# Side-chain swaps in a nanobody against a receiver domain protein

The target is a cyclic-phosphate processing Receiver domain-containing protein, possibly represented here by a single domain. The site is largely helical, mixing nonpolar side chains with charged and polar ones, and takes in an adjoining loop.

Target sequence: MYLILNLLEVFMFLWLDDNRKPPEYVISTGKTYWAHDRDTFMKCINNHMKEIKEVSLDNDLGIKDFEGKDAFLIIEALLYSNNLNNLKTIYIHSHNSSAVDYMYSAKDSFKDKYNVDVILRRY

Starting nanobody sequence: QLQLVESGGGLVQAGGSLRLSCTASGSPAVWGWFRQGPGKEREFVAYINVGSGRKYYADSVKGRFTISRDNAKNTLYLQMNSLKSEDTAVYYCAALVLVGDYLKEVWGKGTRVTVSS

Backbone model:
């Protein structure tokens, strides 16, 4: 039984937000990773690349060298390079309208090129 | 190993223009510019996603700075117009590159831009 369980892929929900913890509707999906900044986001990517199925992005992270738009750009570059192969959905939970417009404008391209849904779902 | 070499920094009057270049020895996935002014924290300036060509700018430089690249020369450019004293900083070229399954961050040594009033 343990060998079969060890062979099963456990998928992850990546929550990017500097202040707000993952809400119940995120935690209830299963394994959750809370990234607060560039370092924790990059650690999740590098340690859990094949496990990430869902991501939810805030934009304003309280730091000048990393925002949710930057995380979105990194995800796009990884998808283009045939990585993040289990990623199905990117949620945008930011209230920053210009950042949301930037990320959401990629919705059709992401669906067509990568079969990844980009969805607005504010917290 | 990916290496990044910046050039084009210098002294320029406010309202002037300057173009920075960054030559890479490898193939970045994401490529961009950061800057750090005197006594300030490092801040993002502009990115380009190499695959899609999508660009992103910090609010402080939008409309004044333009990022672009030449694939054949493996060179990233930052065209800086309408320069202000607030733009005085060391400008760093930075890239994200995939090494196998690992996403690695690489930085250049920086190039100094001084905007005089």
């Amino acid at each position: 039984m343990y060998l079969i369980l060890n062979l099963l892929e456990v998928f992850m929900f990546l929550w990017l937000d500097d202040n707000r913890k993952p809400p119940e509707y995120v935690i209830s999906t299963g394994k959750t990773y809370w990234a607060h900044d560039r370092d924790t986001f990059m650690k999740c990517i590098n340690n859990h690349m094949k496990e990430i199925k869902e991501v939810s992005l805030d934009n304003d992270l309280g730091i000048k060298d990393f925002e949710g738009k930057d995380a979105f750009l990194i995800i796009e570059a990884l998808l283009y390079s045939n990585n993040l192969n289990n990623l199905k959905t990117i949620y945008i939970h930011s209230h920053n309208s210009s950042a949301v417009d930037y990320m959401y404008s990629a919705k059709d391209s992401f669906k067509d090129k990568y079969n990844v849904d980009v969805i607005l779902r504010r917290y | 190993q990916l290496q990044l070499v910046e050039s084009g920094g210098g002294l320029v009057q406010a309202g002037g223009s300057l173009r920075l270049s960054c030559t890479a020895s490898g193939s970045p996935a994401v490529w961009g510019w950061f800057r750090q002014g005197p006594g300030k924290e490092r801040e993002f300036v502009a990115y380009i996603n190499v695959g899609s060509g999508r660009k992103y700018y910090a609010d402080s430089v939008k409309g004044r700075f333009t990022i672009s690249r030449d694939n054949a020369k493996n060179t990233l450019y930052l065209q800086m117009n309408s320069l202000k004293s607030e733009d005085t900083a060391v400008y760093y070229c930075a890239a994200l590159v995939l090494v196998g399954d690992y996403l690695k961050e690489v930085w250049g040594k920086g190039t100094r831009v001084t905007v005089s009033s």

Every structure and effect described here is predicted, and none is measured. Numbering runs sequentially along each chain and follows no antibody scheme.

At the outset, the nanobody's framework meets the target loop at Lys64 and Asp65. Its second binding loop, CDR2, lies along the helix bearing target Asp70, Leu73 and Glu76, while CDR3 reaches target Arg38, Met42 and Asn46. Each trial alters the incumbent, the best design so far, and is judged against it.

## Trial 1: Proline in place of Tyr102

With proline in place of binder Tyr102, the design comes out far behind in the prediction. The tyrosine, in CDR3, rests against target Asn46, but the variant cannot be placed on the target with confidence. Proline restricts the backbone and removes an amide hydrogen, so it may distort the loop.

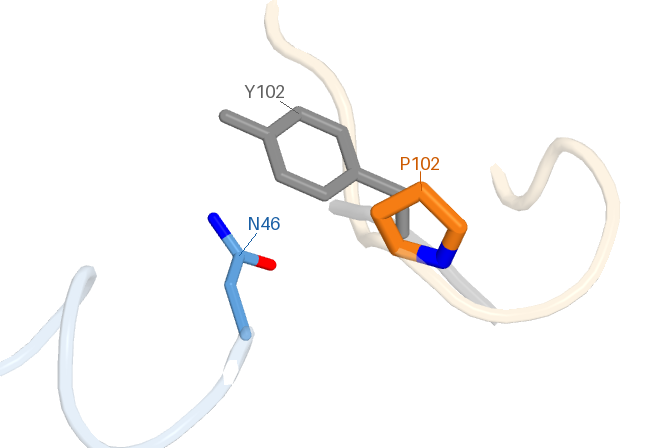
Proline in place of binder Tyr102, with the old side chain gray, the new one orange and target Asn46 blue. Here and below, any dashes link polar atoms that lie close in one sampled model; some don't hold up in repeat predictions, and the text doesn't count them.

## Trial 2: Tyrosines in place of Val30 and Leu103

Tyrosines in place of binder Val30 and Leu103 make binding far less likely, by the model. Val30, in CDR1, only grazes target Leu73 and Ala77, whereas Leu103 nestles against target Met42 and Leu78 and hydrogen-bonds to Asn46 through its backbone. No reliable arrangement emerges for the variant. The rings may be too bulky, though neither can be blamed separately.

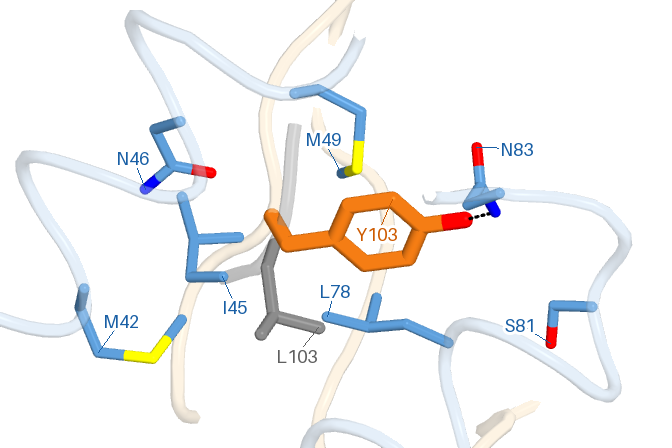
Tyrosine in place of binder Leu103, near target Met42, Ile45, Asn46 and Leu78.

## Trial 3: Tyrosine in place of Leu96

Tyrosine in place of binder Leu96 ranks higher and gives a new incumbent. The leucine, early in CDR3, touches target Ile74. Tyrosine keeps that contact, extends to target Met42 and hydrogen-bonds to Arg38. A ring tipped with a hydroxyl seems well suited to a nonpolar patch with a charged edge.

Other contacts shift too. Binder Leu103 trades target Leu78 for Ile45, and the gain comes despite the loss of a salt bridge from binder Asp101 to target Lys50.

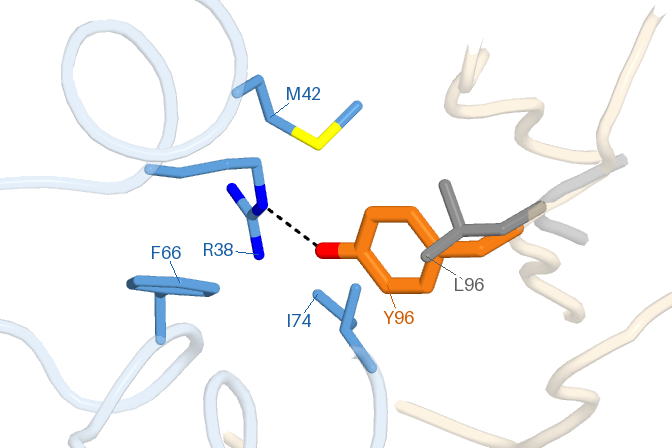
Tyrosine in place of binder Leu96, among target Arg38, Met42, Phe66 and Ile74.

## Trial 4: Arginine in place of Asn49, tyrosine in place of Leu103

A design with arginine in place of Asn49 and tyrosine in place of Leu103 is expected to be a much weaker binder. In the incumbent, these binder residues meet target Ala77 and the Met42–Ile45 patch, respectively. The variant's placement is too uncertain to read contacts from. Tyr103 is shared with trial 2, which makes it a suspect without clearing the arginine.

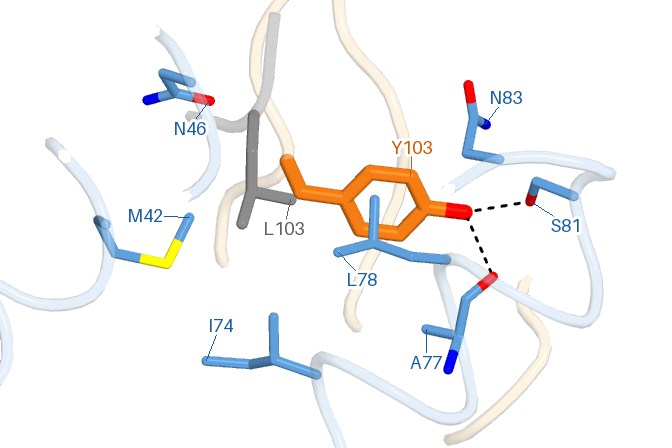
Tyrosine in place of binder Leu103, near target Met42, Asn46, Ile74 and Leu78.

## Trial 5: Alanine in place of Leu103

Alanine in place of binder Leu103 ranks far lower. The backbone hydrogen bond to target Asn46 survives, but a methyl group no longer reaches target Met42 and Ile45. This single swap suggests that leucine's nonpolar packing matters greatly, and that the backbone bond cannot stand in for it.

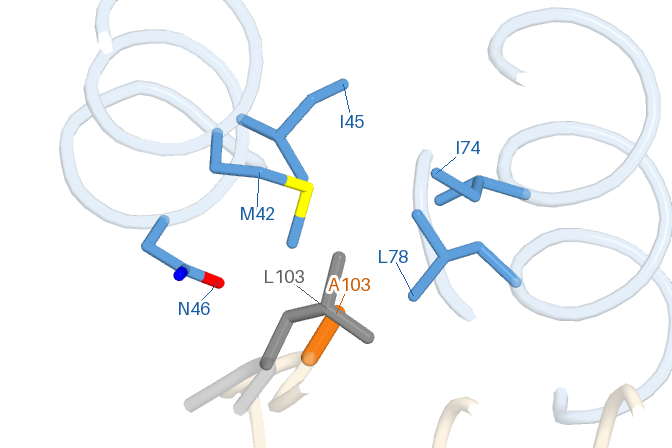
Alanine in place of binder Leu103, facing target Met42, Ile45 and Asn46.

## Trial 6: Arginine in place of Tyr47, tryptophan in place of Arg54

Arginine in place of binder Tyr47, together with tryptophan in place of Arg54, comes out behind in the prediction. Arg47 retains the tyrosine's contacts with target Asp70 and Leu73 and adds a salt bridge to Asp70. Trp54 spreads over target Phe72, Leu73, Tyr102, Ala106 and Phe110, but gives up the salt bridge to Glu76. That loss may outweigh the added packing, although the two swaps cannot be separated.

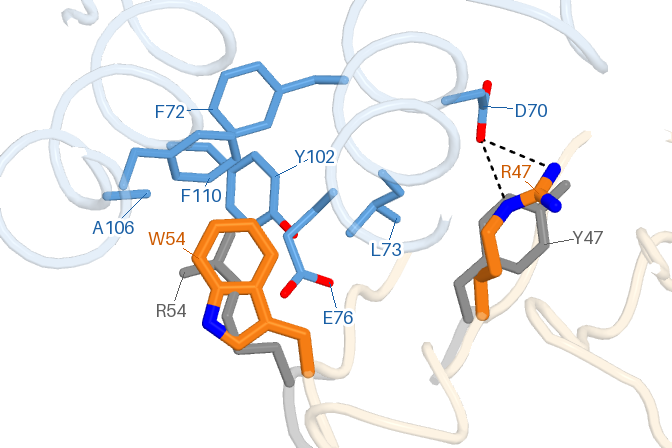
Arginine in place of binder Tyr47 and tryptophan in place of Arg54, with target Asp70, Leu73, Glu76 and Tyr102.

## Trial 7: Leucine in place of Val30

With leucine in place of Val30, the nanobody is more likely to bind, by the model. Valine merely brushes target Leu73, Ile74 and Ala77, while the longer leucine settles against Leu73 and Ile74. The extra carbon probably closes a gap over this nonpolar stretch of helix. Leu30 joins Tyr96 in the incumbent.

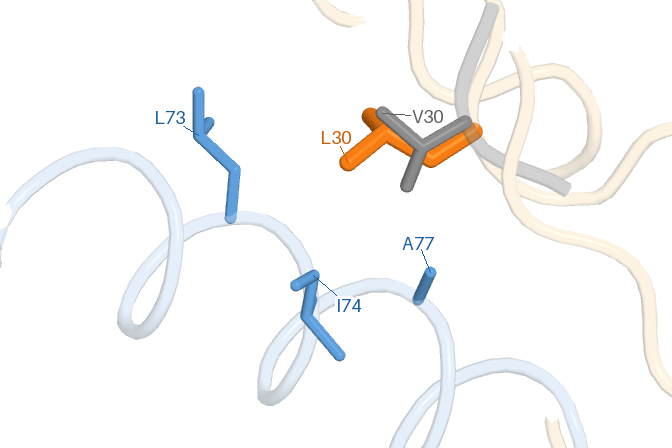
Leucine in place of binder Val30, beside target Leu73, Ile74 and Ala77.

## Trial 8: Alanine in place of Tyr47

The design ranks lower with alanine in place of binder Tyr47. At the start of CDR2, the tyrosine covers target Asp70 and Leu73, whereas alanine scarcely reaches Leu73. The likely cost is the helix surface left uncovered when the ring goes.

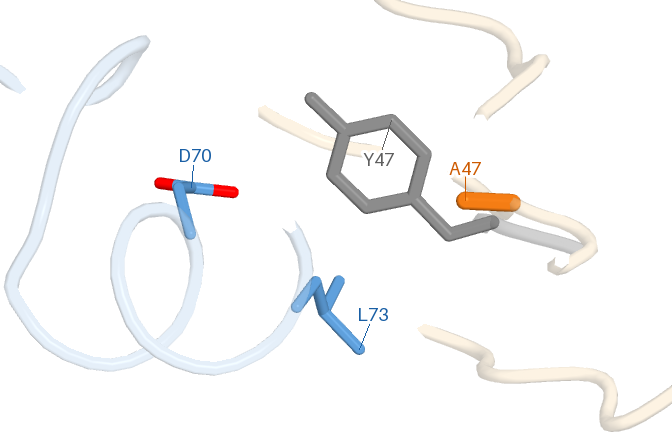
Alanine in place of binder Tyr47, opposite target Asp70 and Leu73.

## Trial 9: Isoleucine in place of Leu103

Isoleucine in place of binder Leu103 comes out about level in the prediction, so leucine stays. In this incumbent, leucine contacts target Met42, Ile45 and Leu78. Its isomer keeps Met42, Leu78 and the backbone bond to target Asn46. An aliphatic side chain of this size appears sufficient with either branching pattern.

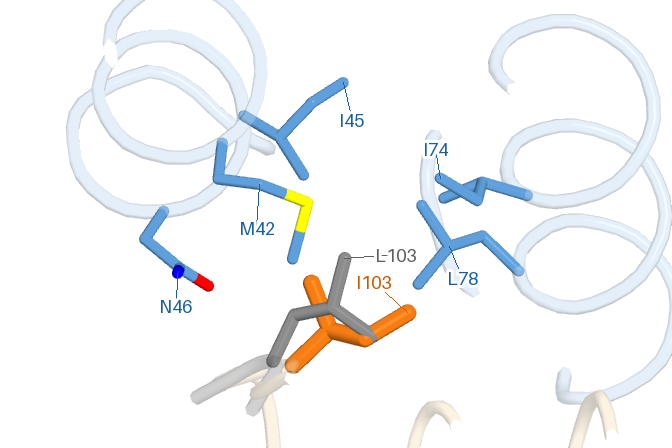
Isoleucine in place of binder Leu103, among target Met42, Ile45, Asn46 and Leu78.

## Trial 10: Tyrosine in place of Gly51

Weaker binding is expected with tyrosine in place of binder Gly51. The glycine's backbone hydrogen-bonds to target Tyr80. The new ring leans on Tyr80 instead, and binder Asn49 loses touch with target Ala77. Glycine may allow CDR2 a close approach or backbone shape that a large side chain prevents.

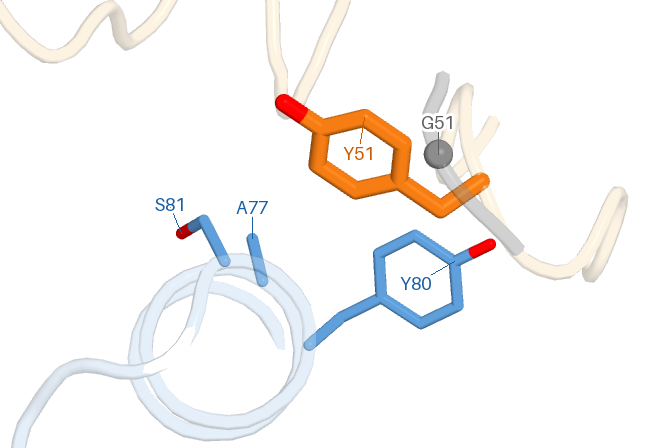
Tyrosine in place of binder Gly51, near target Ala77, Tyr80 and Ser81.

## Trial 11: Glycine in place of Tyr96

Glycine in place of binder Tyr96 falls far behind in the prediction. The hydrogen bond to target Arg38 and the packing against Met42 and Ile74 disappear, leaving this position without a lasting contact. The bond from binder Gly51 to target Tyr80 also goes, and a restored salt bridge from binder Asp101 to target Lys50 does not compensate. The tyrosine appears to help seat the wider interface.

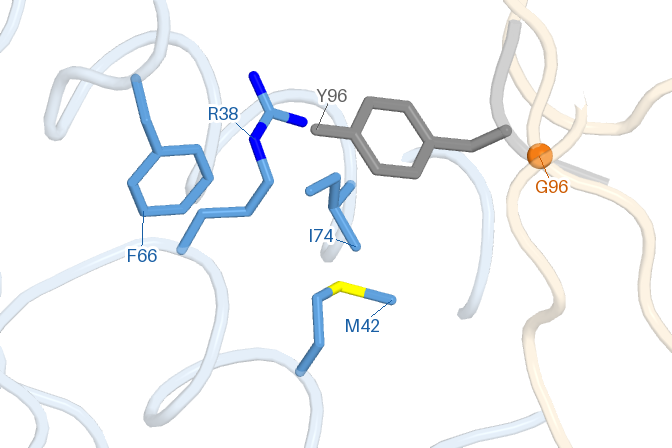
Glycine in place of binder Tyr96, with target Arg38, Met42, Phe66 and Ile74.

## Trial 12: Glycine in place of Asp101

Glycine in place of binder Asp101 leaves the ranking essentially unchanged and is not kept. The aspartate only skims target Asn46, Met49 and Asn83, and glycine skims the first two. Binder Tyr47 gains a hydrogen bond to target Asp70 without evident net benefit. The acidic side chain seems dispensable in this incumbent.

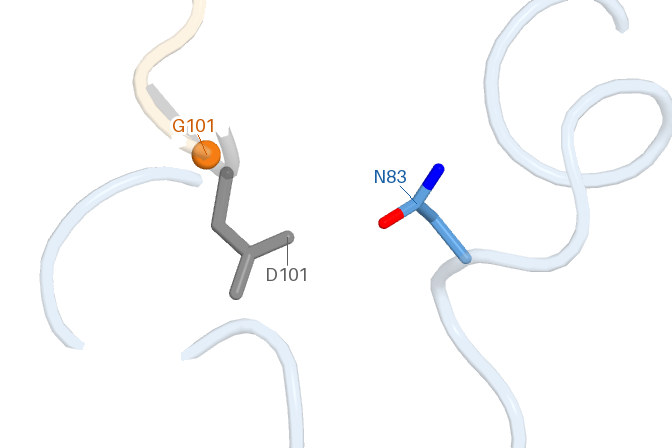
Glycine in place of binder Asp101, near target Asn83.

## Trial 13: Glutamate in place of Tyr102

With glutamate in place of binder Tyr102, binding is about as likely as before, by the model, and the incumbent stands. Packing against target Asn46 dwindles to a faint touch. The ring apparently contributes little, which supports a backbone explanation for proline's effect in trial 1.

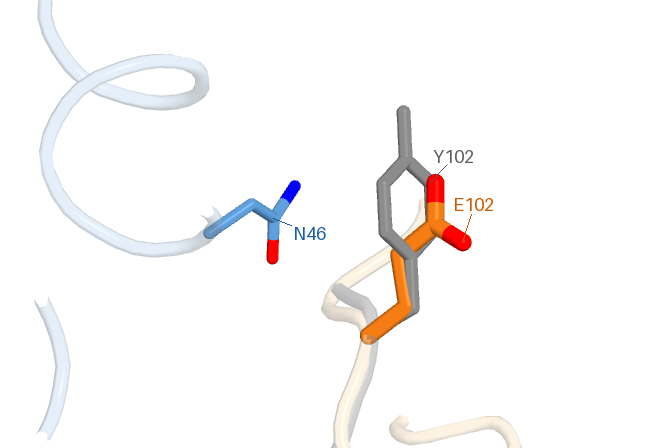
Glutamate in place of binder Tyr102, beside target Asn46.

## Trial 14: Glutamate in place of Tyr56, serine in place of Tyr102

Combining glutamate in place of binder Tyr56 with serine in place of binder Tyr102 ranks far lower. Tyr56, flanking CDR2, lies against target Leu73 and the target's own Tyr102. Glutamate keeps the latter contact and forms a salt bridge with target Lys69, but loses Leu73. The serine hardly reaches target Asn46.

Since a similar retreat from Asn46 is tolerated in trial 13, suspicion falls on position 56, where a charge may be a poor substitute for nonpolar cover. Neither swap is tested alone.

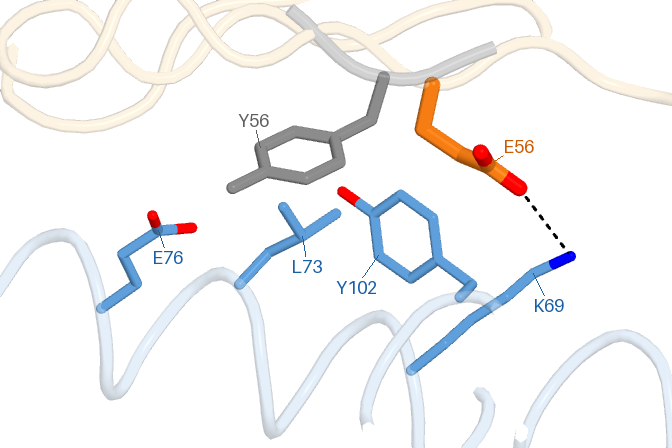
Glutamate in place of binder Tyr56, with target Lys69, Leu73, Glu76 and Tyr102.

## Trial 15: Arginine in place of Tyr102

Arginine in place of binder Tyr102 roughly ties with the incumbent in the prediction and is not carried forward. Like tyrosine, it rests against target Asn46. Aromatic, acidic and basic side chains fare alike here, suggesting little preference for charge.

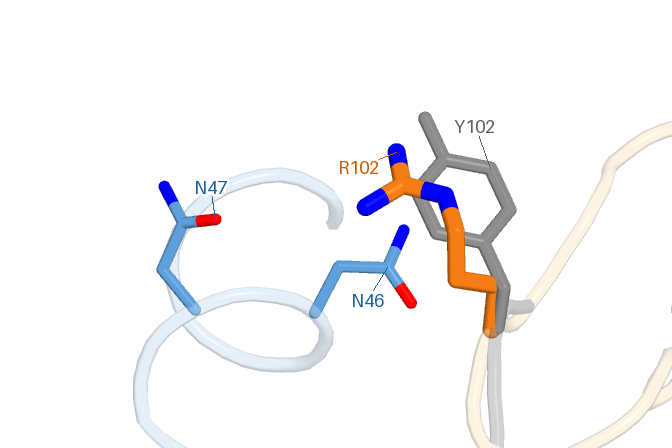
Arginine in place of binder Tyr102, near target Asn46 and Asn47.

## Trial 16: Tyrosines in place of Asn49 and Gly51

Tyrosines in place of binder Asn49 and Gly51 are expected to make a much weaker binder. Tyr49 keeps asparagine's contact with target Ala77 and adds packing and a hydrogen bond to Glu76, the latter at its backbone. Tyr51 again exchanges the bond to target Tyr80 for packing, and binder Tyr96 loses its bond to target Arg38. The setback exceeds that of Tyr51 alone, so the second ring may push the nanobody out of position.

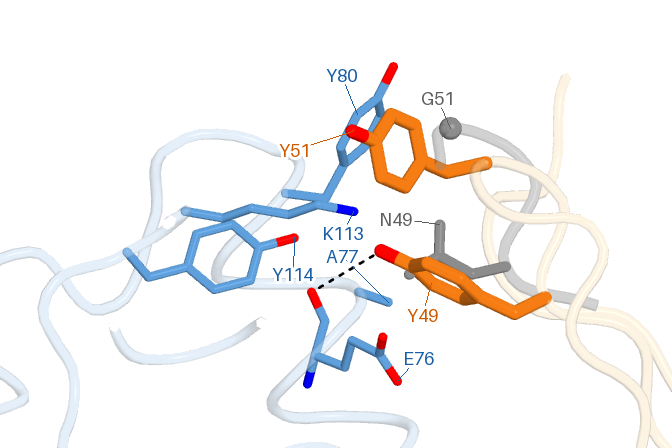
Tyrosines in place of binder Asn49 and Gly51, with target Glu76, Ala77 and Tyr80.

## Trial 17: Valine in place of Asn49, threonine in place of Ser52

Valine in place of binder Asn49, paired with threonine in place of Ser52, comes out ahead in the prediction, and both enter the incumbent. Where asparagine meets only target Ala77, valine also touches Leu73 and Glu76. Threonine retains serine's contact with target Tyr80 and both packs against and hydrogen-bonds to Glu76. Binder Tyr47 also gains a bond to target Asp70. Compact, branched side chains seem to fit this helix closely, though the credit belongs to the pair.

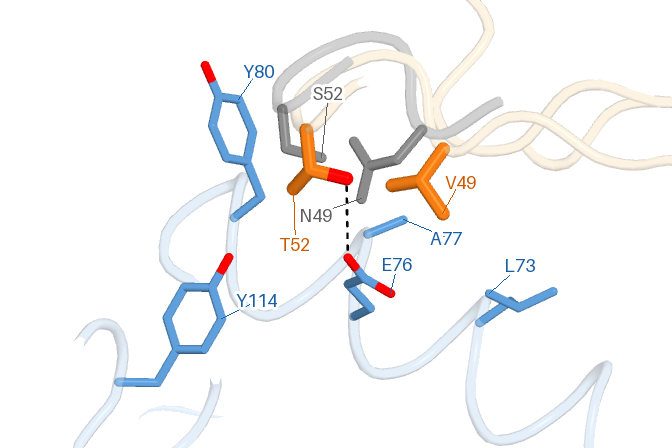
Valine in place of binder Asn49 and threonine in place of Ser52, with target Leu73, Glu76, Ala77 and Tyr80.

## Trial 18: Arginine in place of Gly51

Arginine in place of binder Gly51 makes binding less likely, by the model, and glycine stays. As with tyrosine, side-chain contact with target Tyr80 replaces the backbone hydrogen bond. Two chemically different residues thus have the same effect, which points to bulk or backbone geometry as the cause.

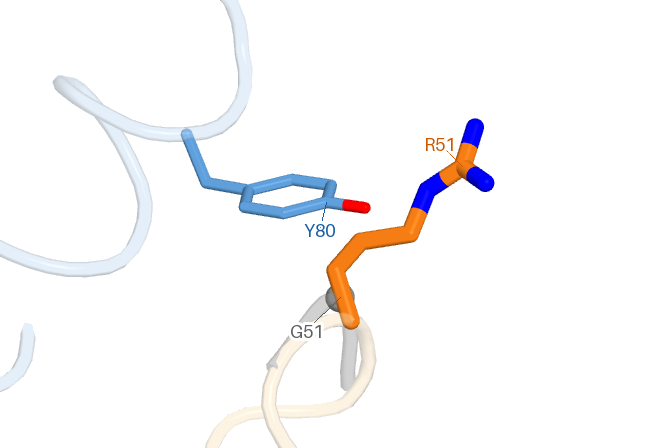
Arginine in place of binder Gly51, beside target Tyr80.

## The resulting design

The best design overall comes from trial 17. It carries leucine in place of Val30, valine in place of Asn49, threonine in place of Ser52 and tyrosine in place of Leu96. It ranks far higher than the starting nanobody, and its interface is predicted with confidence.

Final nanobody sequence: QLQLVESGGGLVQAGGSLRLSCTASGSPALWGWFRQGPGKEREFVAYIVVGTGRKYYADSVKGRFTISRDNAKNTLYLQMNSLKSEDTAVYYCAAYVLVGDYLKEVWGKGTRVTVSS

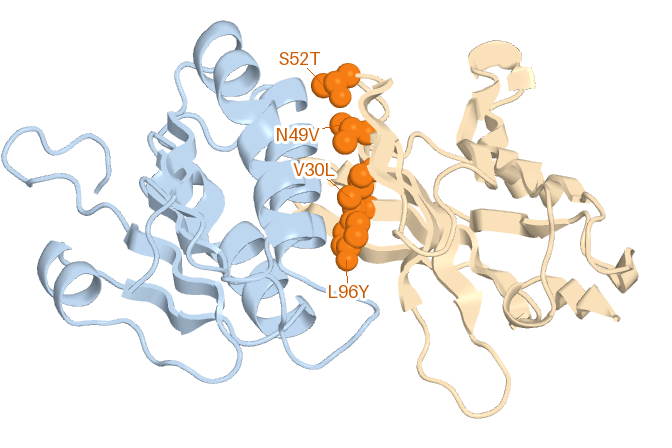
The whole final complex, with the target pale blue, the binder pale orange and the side chains that differ from the start as orange spheres.

## What this target wants from a binder

The predictions favor close nonpolar cover of target Met42, Ile45, Leu73, Ile74 and Leu78. On the binder, that means leucine at 30, leucine or isoleucine at 103, and tyrosine at 96, which also bonds to target Arg38. Around CDR2 they favor tyrosine at 47 and probably 56, glycine at 51, and valine at 49 paired with threonine at 52.

Salt bridges from binder Arg42, Arg54 and Glu105 to target Asp65, Glu76 and Arg38, respectively, accompany this packing, though none is tested alone. Binder positions 101 and 102 allow more latitude.

The predictions disfavor stripping the side chain at binder positions 47, 96 or 103, adding bulk at 51, and proline at 102. Large residues at 49, tyrosine at 103 and glutamate at 56 also look risky, on evidence from paired swaps only. In these models, a new salt bridge or ring contact does not by itself make up for disturbing an existing fit.